A binder for this site has to cover greasy strand residues while accommodating the charged and polar side chains on the loops around them. The target was the motility quorum-sensing regulator from Cytophagales, the toxin partner of MqsA, and the starting binder was a helical miniprotein of 94 residues. All structures and binding effects were computed, and none was measured.

Target sequence: MVTEEDVNCFLREFKEKMKIYEVLFINREKNTNTLLALEITPNKRIEILKALQAKDYSEGPKPEILYNGADMWVFGYLLKKKEIYIKITMGQTNNPVICISFHIAEHKMSYPFKTNKHNEKSNHRQRNDID

Starting binder: MSSRVYDILLEFFQEHSDISEHTEEVIEIIDKLMDVAEKQGDEKMVDQLRKLKKVLSEGDEDEAMYAIVQLLFSIAESDSEEILEVLESAISDA

Structure prediction before any mutation:
Amino acid sequence: MVTEEDVNCFLREFKEKMKIYEVLFINREKNTNTLLALEITPNKRIEILKALQAKDYSEGPKPEILYNGADMWVFGYLLKKKEIYIKITMGQTNNPVICISFHIAEHKMSYPFKTNKHNEKSNHRQRNDID
Amino acid sequence: MSSRVYDILLEFFQEHSDISEHTEEVIEIIDKLMDVAEKQGDEKMVDQLRKLKKVLSEGDEDEAMYAIVQLLFSIAESDSEEILEVLESAISDA
């Protein structure tokens, strides 16, 4: 079971490696279209990765079994009222960290370690469902 | 990361930014790599390439792209200049 501390450890290691080896962004059409839709620069992606916290964690680690590569971790980030789906990995030793996905989420994401203050305020009148 | 690997990755992404639209071209590259790996008796690489073709046909595009990036790193860091030259030529022709 993934803990908040596991996420914190991953993010700390990811960000330290990013300082040294930079980030390889996989250039998919869906990822590129997100930059246009949000009207953000490529450099803004790096700022968002640096800002990720455990509250942004959504799912993972997901193993890479074809090459026994580094696990994949999924985060969500709210920018300009849109939820960005982010999939990242430590990558290979002595190579950049990798941002596999950076696109507007196609489905609502869950955040296991996020404080849900809005949901707490409304629980007494509605079912305790989180959208 | 060696500059050669980085150049290969940049060129691949430039040519195949929408892999669902270029699946046949990517599979052709994989088939060329598989032919060389078979001649070399590299059964592990042949098996990995066969599995990658299946992921490209049936799997999640994000995971397929990550697997391709890892394949490219593996090839570029290997001592097999023949496989690397086939890869570089195939990507340049695409």

In the starting model, the binder's fourth helix supplied most of the contacts, with Phe13 reaching in from the first helix. Each design was compared with the parent, the best binder up to that point.

The D62K+F73G+E77G design was predicted to bind far less tightly than the parent, and gave no reliable pose. Binder Asp62 had paired with target Arg28 and hydrogen-bonded to Ser101, while binder Phe73 had rested on target Gln92 and Asn95, and binder Glu77 had hydrogen-bonded to that asparagine. Charge reversal, lost packing and helix-weakening glycines could each have contributed.

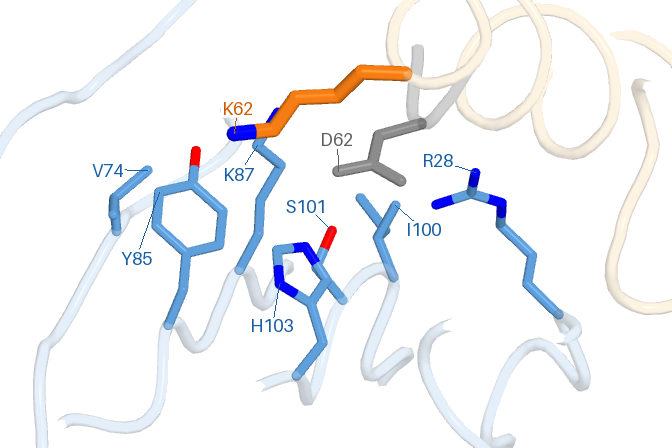
D62K laid onto the parent's pose near target Arg28, Lys87 and Ser101, with the old side chain gray, the new one orange and target residues blue. Throughout, dashed lines are the polar contacts of just the one model drawn; the text counts only contacts that most of the models share.

K51V+Y66Q was expected to leave affinity about intact, and was not kept. Binder Tyr66 had packed against target Glu64, Met72, Thr89, Ile98 and Ile100, hydrogen-bonding to Thr89 and the Ala70 backbone. In a shifted pose, the glutamine lay against target Lys62, Ile65 and Met72 and hydrogen-bonded to Lys87. Binder Val51 retained target Leu66 and added Ile65, so new contacts perhaps offset the lost ring.

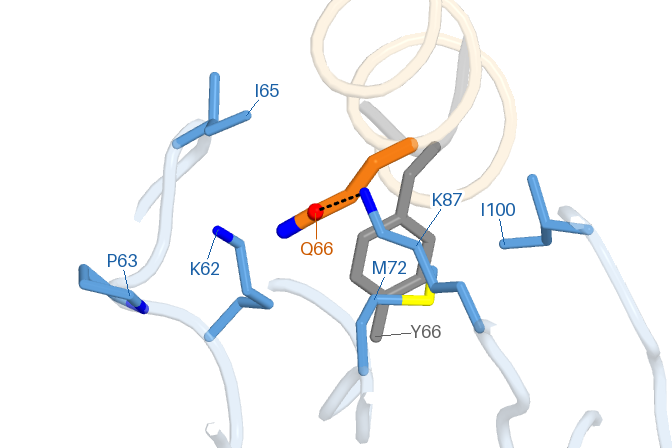
Y66Q, with the old binder laid onto the new pose, near target Lys62, Ile65, Met72 and Lys87.

With S20A+L71M, the binder's predicted hold tightened, and this design became the parent. Position 20, in the second helix, made no lasting target contact either way, and binder Met71 lay against target Tyr67 as the leucine had. Alanine may have steadied its helix, or flexible methionine may have fitted the ring better; the two were not separated.

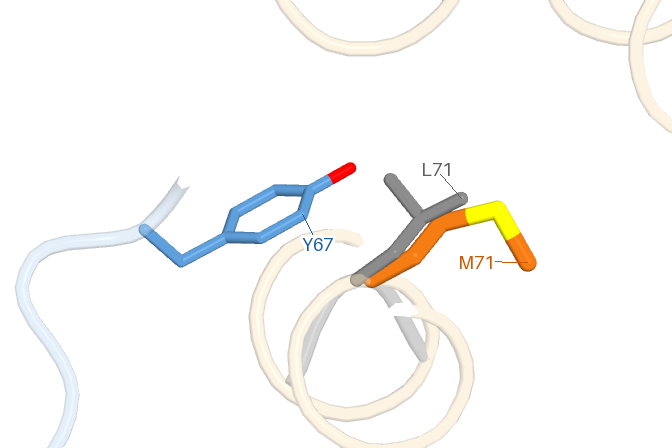
L71M beside target Tyr67.

The E58K+A67F+Q70V design was modelled as binding far less tightly, with no dependable pose. Binder Glu58 had made no steady contact, Ala67 had grazed target Leu66 and Tyr67, and Gln70 had leaned on Tyr67. Crowding of that target loop by phenylalanine was one possible cause.

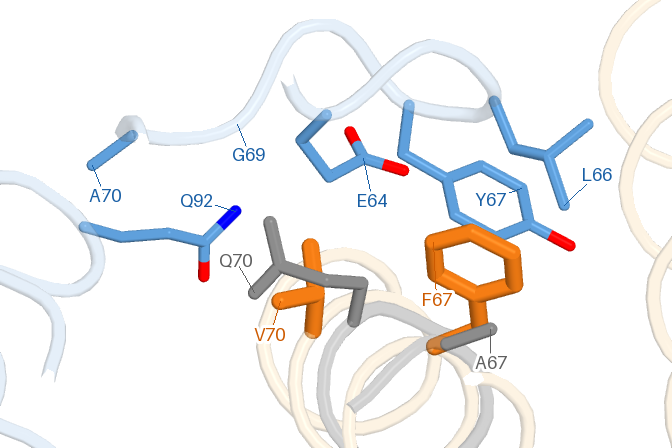
Q70V and A67F near target Glu64, Leu66 and Tyr67.

E61Q was expected to leave affinity much as it was, and the parent stayed. Binder Glu61 had formed a salt bridge with target Arg28, which the neutral amide only brushed. That charge seemed dispensable, perhaps because binder Asp62 also engaged the arginine.

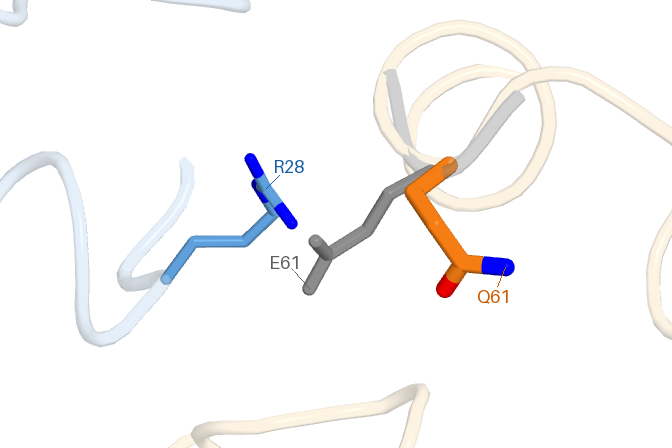
E61Q beside target Arg28.

With S17Q, the computed hold stayed about the same, and the change was set aside. This binder loop residue hydrogen-bonded to target Glu29 backbone to backbone, a link that either side chain allowed.

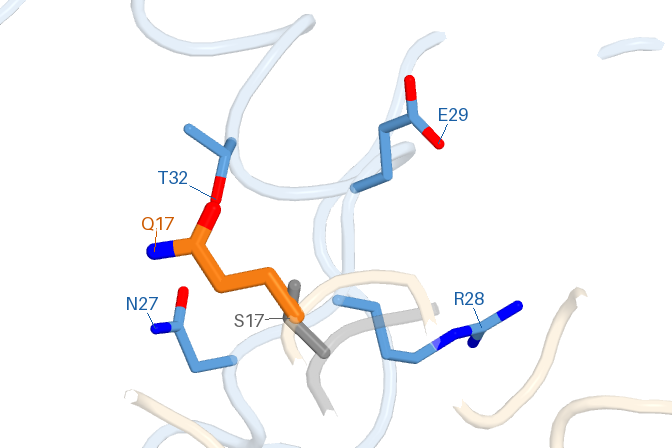
S17Q near target Asn27, Arg28 and Glu29.

The V69S+Q70R design was predicted to bind much more weakly, and no trustworthy pose emerged. Binder Val69 had covered target Ile26, and binder Gln70 had lain against target Tyr67. Serine would be a poor partner for isoleucine, and arginine added length and charge, so either might have been responsible.

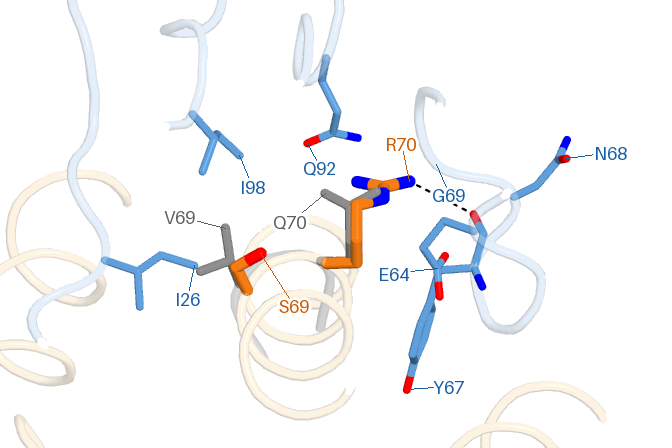
Q70R and V69S near target Ile26, Glu64 and Tyr67.

M71F was expected to lower affinity, and methionine was retained. Both residues packed against target Tyr67, so the contacts alone did not explain the loss. Since leucine had also been accommodated, a rigid ring may have fitted less well than an aliphatic chain.

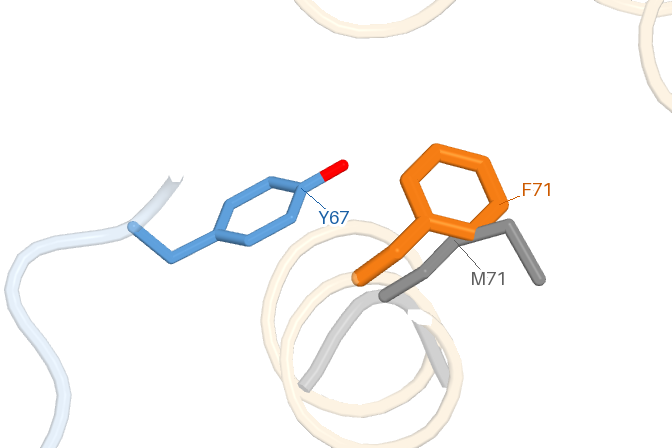
M71F beside target Tyr67.

With D60E, the predicted hold tightened, giving a new parent. Asp60, in the loop before the binder's fourth helix, had just reached target Lys87, whereas glutamate made no stable contact. Any benefit was probably indirect: binder Glu63 gained a salt bridge to Lys87 and packing on target Met72, while binder Asp62 traded its salt bridge with target Arg28 for packing.

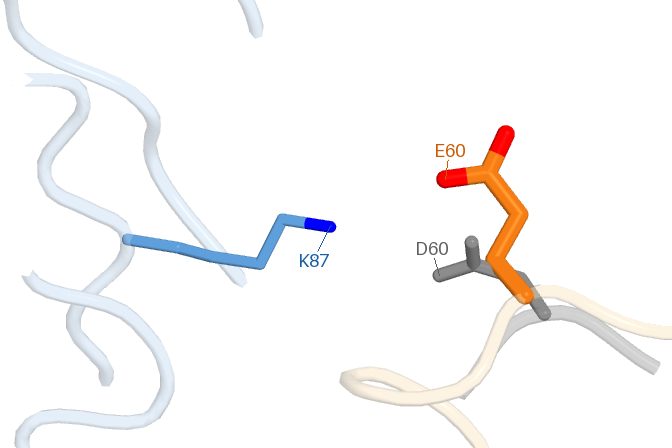
D60E near target Lys87.

The S17Q+E60D+M65I design was predicted to bind more tightly than that parent and replaced it. Binder Gln17 kept the backbone bond and now packed on target Asn27 and Glu29. Binder Ile65 touched target Arg28, where methionine had also reached Ile26. With aspartate back at 60, binder Asp62 regained its salt bridge to Arg28 and Glu63 lost its recent contacts. S17Q had been neutral earlier and E60D undid a gain, which pointed to M65I or the combination, though neither was established.

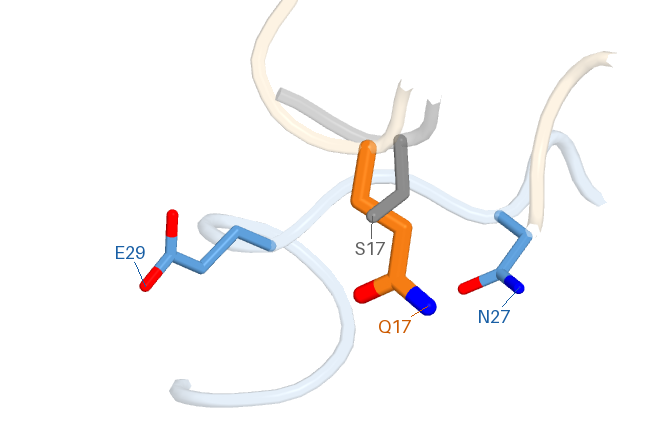
S17Q beside target Asn27 and Glu29.

L9A was expected to lower affinity sharply and was dropped. Leu9, in the binder's first helix, had hardly touched target Leu24, and alanine actually packed against it, but binder Val69 lost target Ile26 as contacts rearranged. The leucine may have mattered chiefly in supporting the binder's own fold.

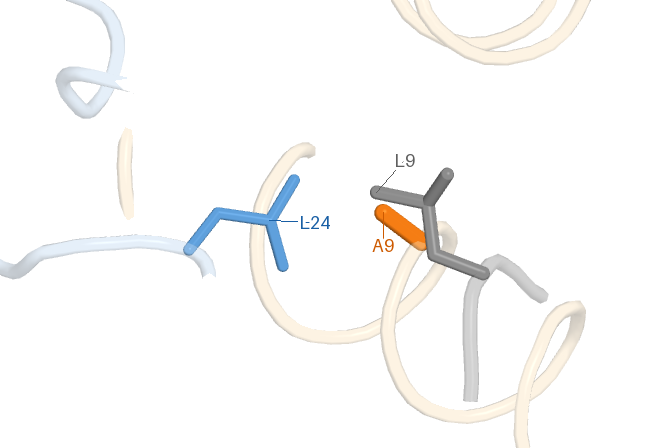
L9A beside target Leu24.

With E58R+A67F, the modelled hold loosened greatly. Binder Arg58 found no steady partner. Binder Phe67 pressed on target Glu64 and Leu66, which alanine had merely skimmed, while binder Phe13, Leu52 and Val69 lost target Asn27, Leu66 and Ile26, respectively. Both designs carrying Phe67 had fared very poorly, suggesting that the ring wedged the surfaces apart, although it was never tested alone.

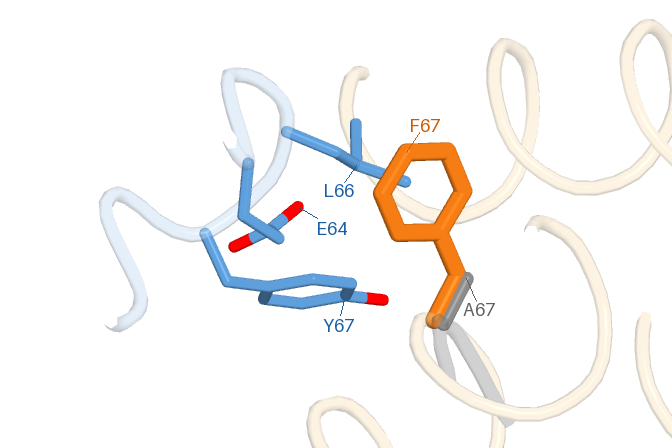
A67F near target Glu64, Leu66 and Tyr67.

The K54L design was predicted to bind about as tightly as the parent, and was not adopted. Neither side chain at this third-helix position engaged the target, and a regained hydrogen bond from binder Glu77 to target Asn95 brought no evident benefit.

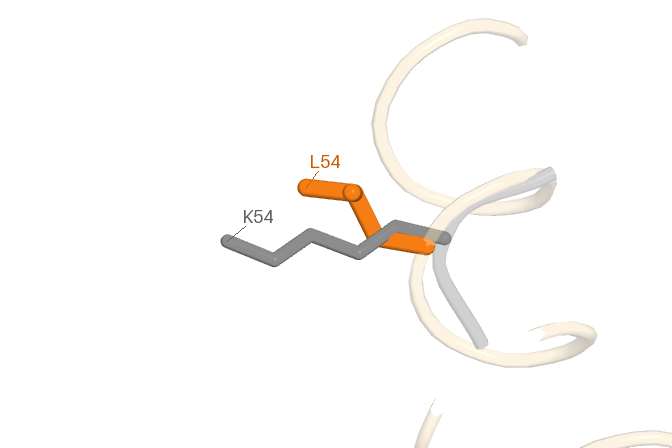
K54L, with no target residue close enough to be drawn.

S2N+E58R+E63I was expected to lower affinity. Position 2 stayed clear of the target. Binder Arg58 gained a salt bridge to target Glu64, but binder Ile63 gave up the glutamate's salt bridge to target Lys62 and packed on Glu64 instead. The pose shifted, and binder Phe13 and Gln17 both lost target Asn27, so the new ion pair apparently did not repay the disruption.

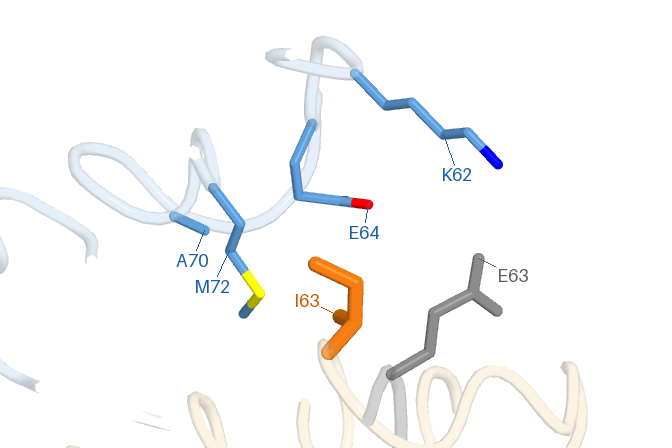
E63I near target Lys62 and Glu64.

With Q14S+E58R+E63I, the computed hold loosened too, and the parent stood. Position 14 only grazed target Asn27 with either side chain. Binder Arg58 again paired with target Glu64, while binder Ile63 left target Lys62 for Glu64 and Tyr67. The pose moved and binder Phe13 and Gln17 again lost Asn27, implicating the shared E58R+E63I pair without distinguishing its members.

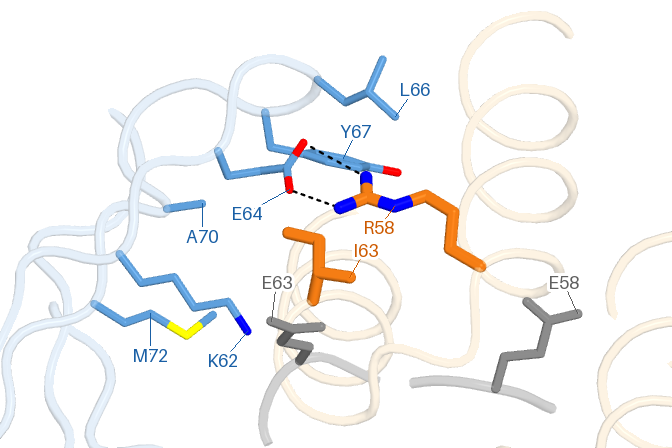
E63I and E58R near target Lys62, Glu64 and Tyr67.

Taken alone, D62M was predicted to weaken binding drastically, leaving no reliable pose. Binder Asp62 had bridged target Arg28 and Lys87, hydrogen-bonded to Ser101 and packed against Ile100. Methionine could offer packing but no charge. Together with the earlier design containing lysine here, this suggested that the pocket needed a carboxylate.

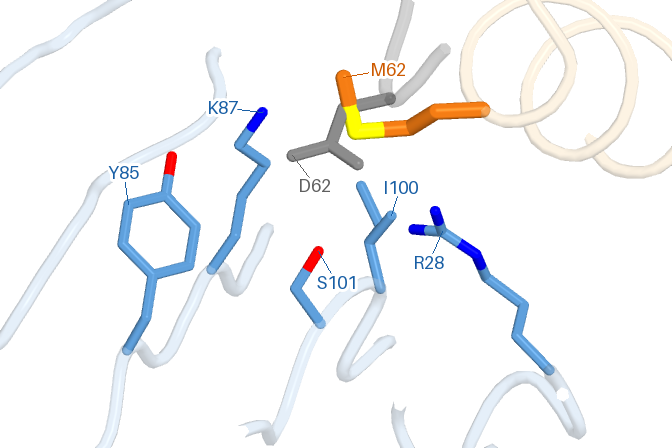
D62M near target Arg28, Lys87, Ile100 and Ser101.

The best design overall carried S17Q+S20A+M65I+L71M. It had a confidently modelled interface and was predicted to bind far better than the start.

Final binder: MSSRVYDILLEFFQEHQDIAEHTEEVIEIIDKLMDVAEKQGDEKMVDQLRKLKKVLSEGDEDEAIYAIVQMLFSIAESDSEEILEVLESAISDA

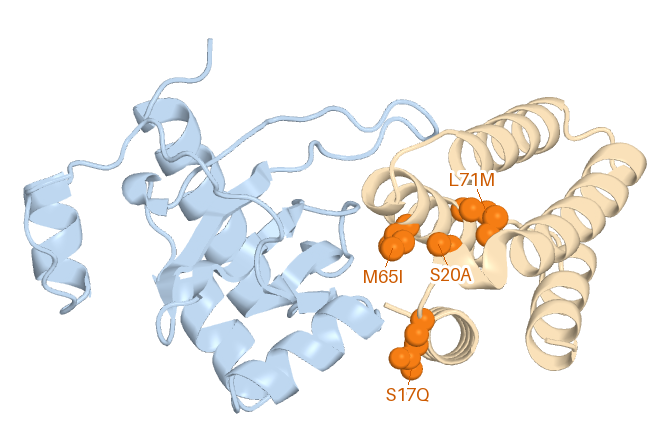
The final complex, with the target pale blue, the binder pale orange and side chains that differ from the start as orange spheres.

The predictions favored, most clearly, an aspartate at binder position 62, facing target Arg28, Lys87 and Ser101. The charge at 61 was optional, while Glu63 against target Lys62 seemed worth keeping. Hydrophobic cover came from binder Phe13 and Val69 on target Ile26, and from Phe73 beside target Leu24, Gln92 and Asn95. Binder Tyr66 sat against target Met72, Thr89 and Ile100, although glutamine was tolerated there alongside K51V in a shifted pose.

Around target Tyr67, the models preferred binder Met71 to phenylalanine, and the better designs kept Gln70 and a small residue at 67. The best also had Ile65 against target Arg28, Ala20 in the second helix and a backbone bond from Gln17 to target Glu29. The changes to avoid, by these predictions, were removing the acid at 62, trimming Leu9, placing phenylalanine at 67 or 71, and combining E58R with E63I or V69S with Q70R.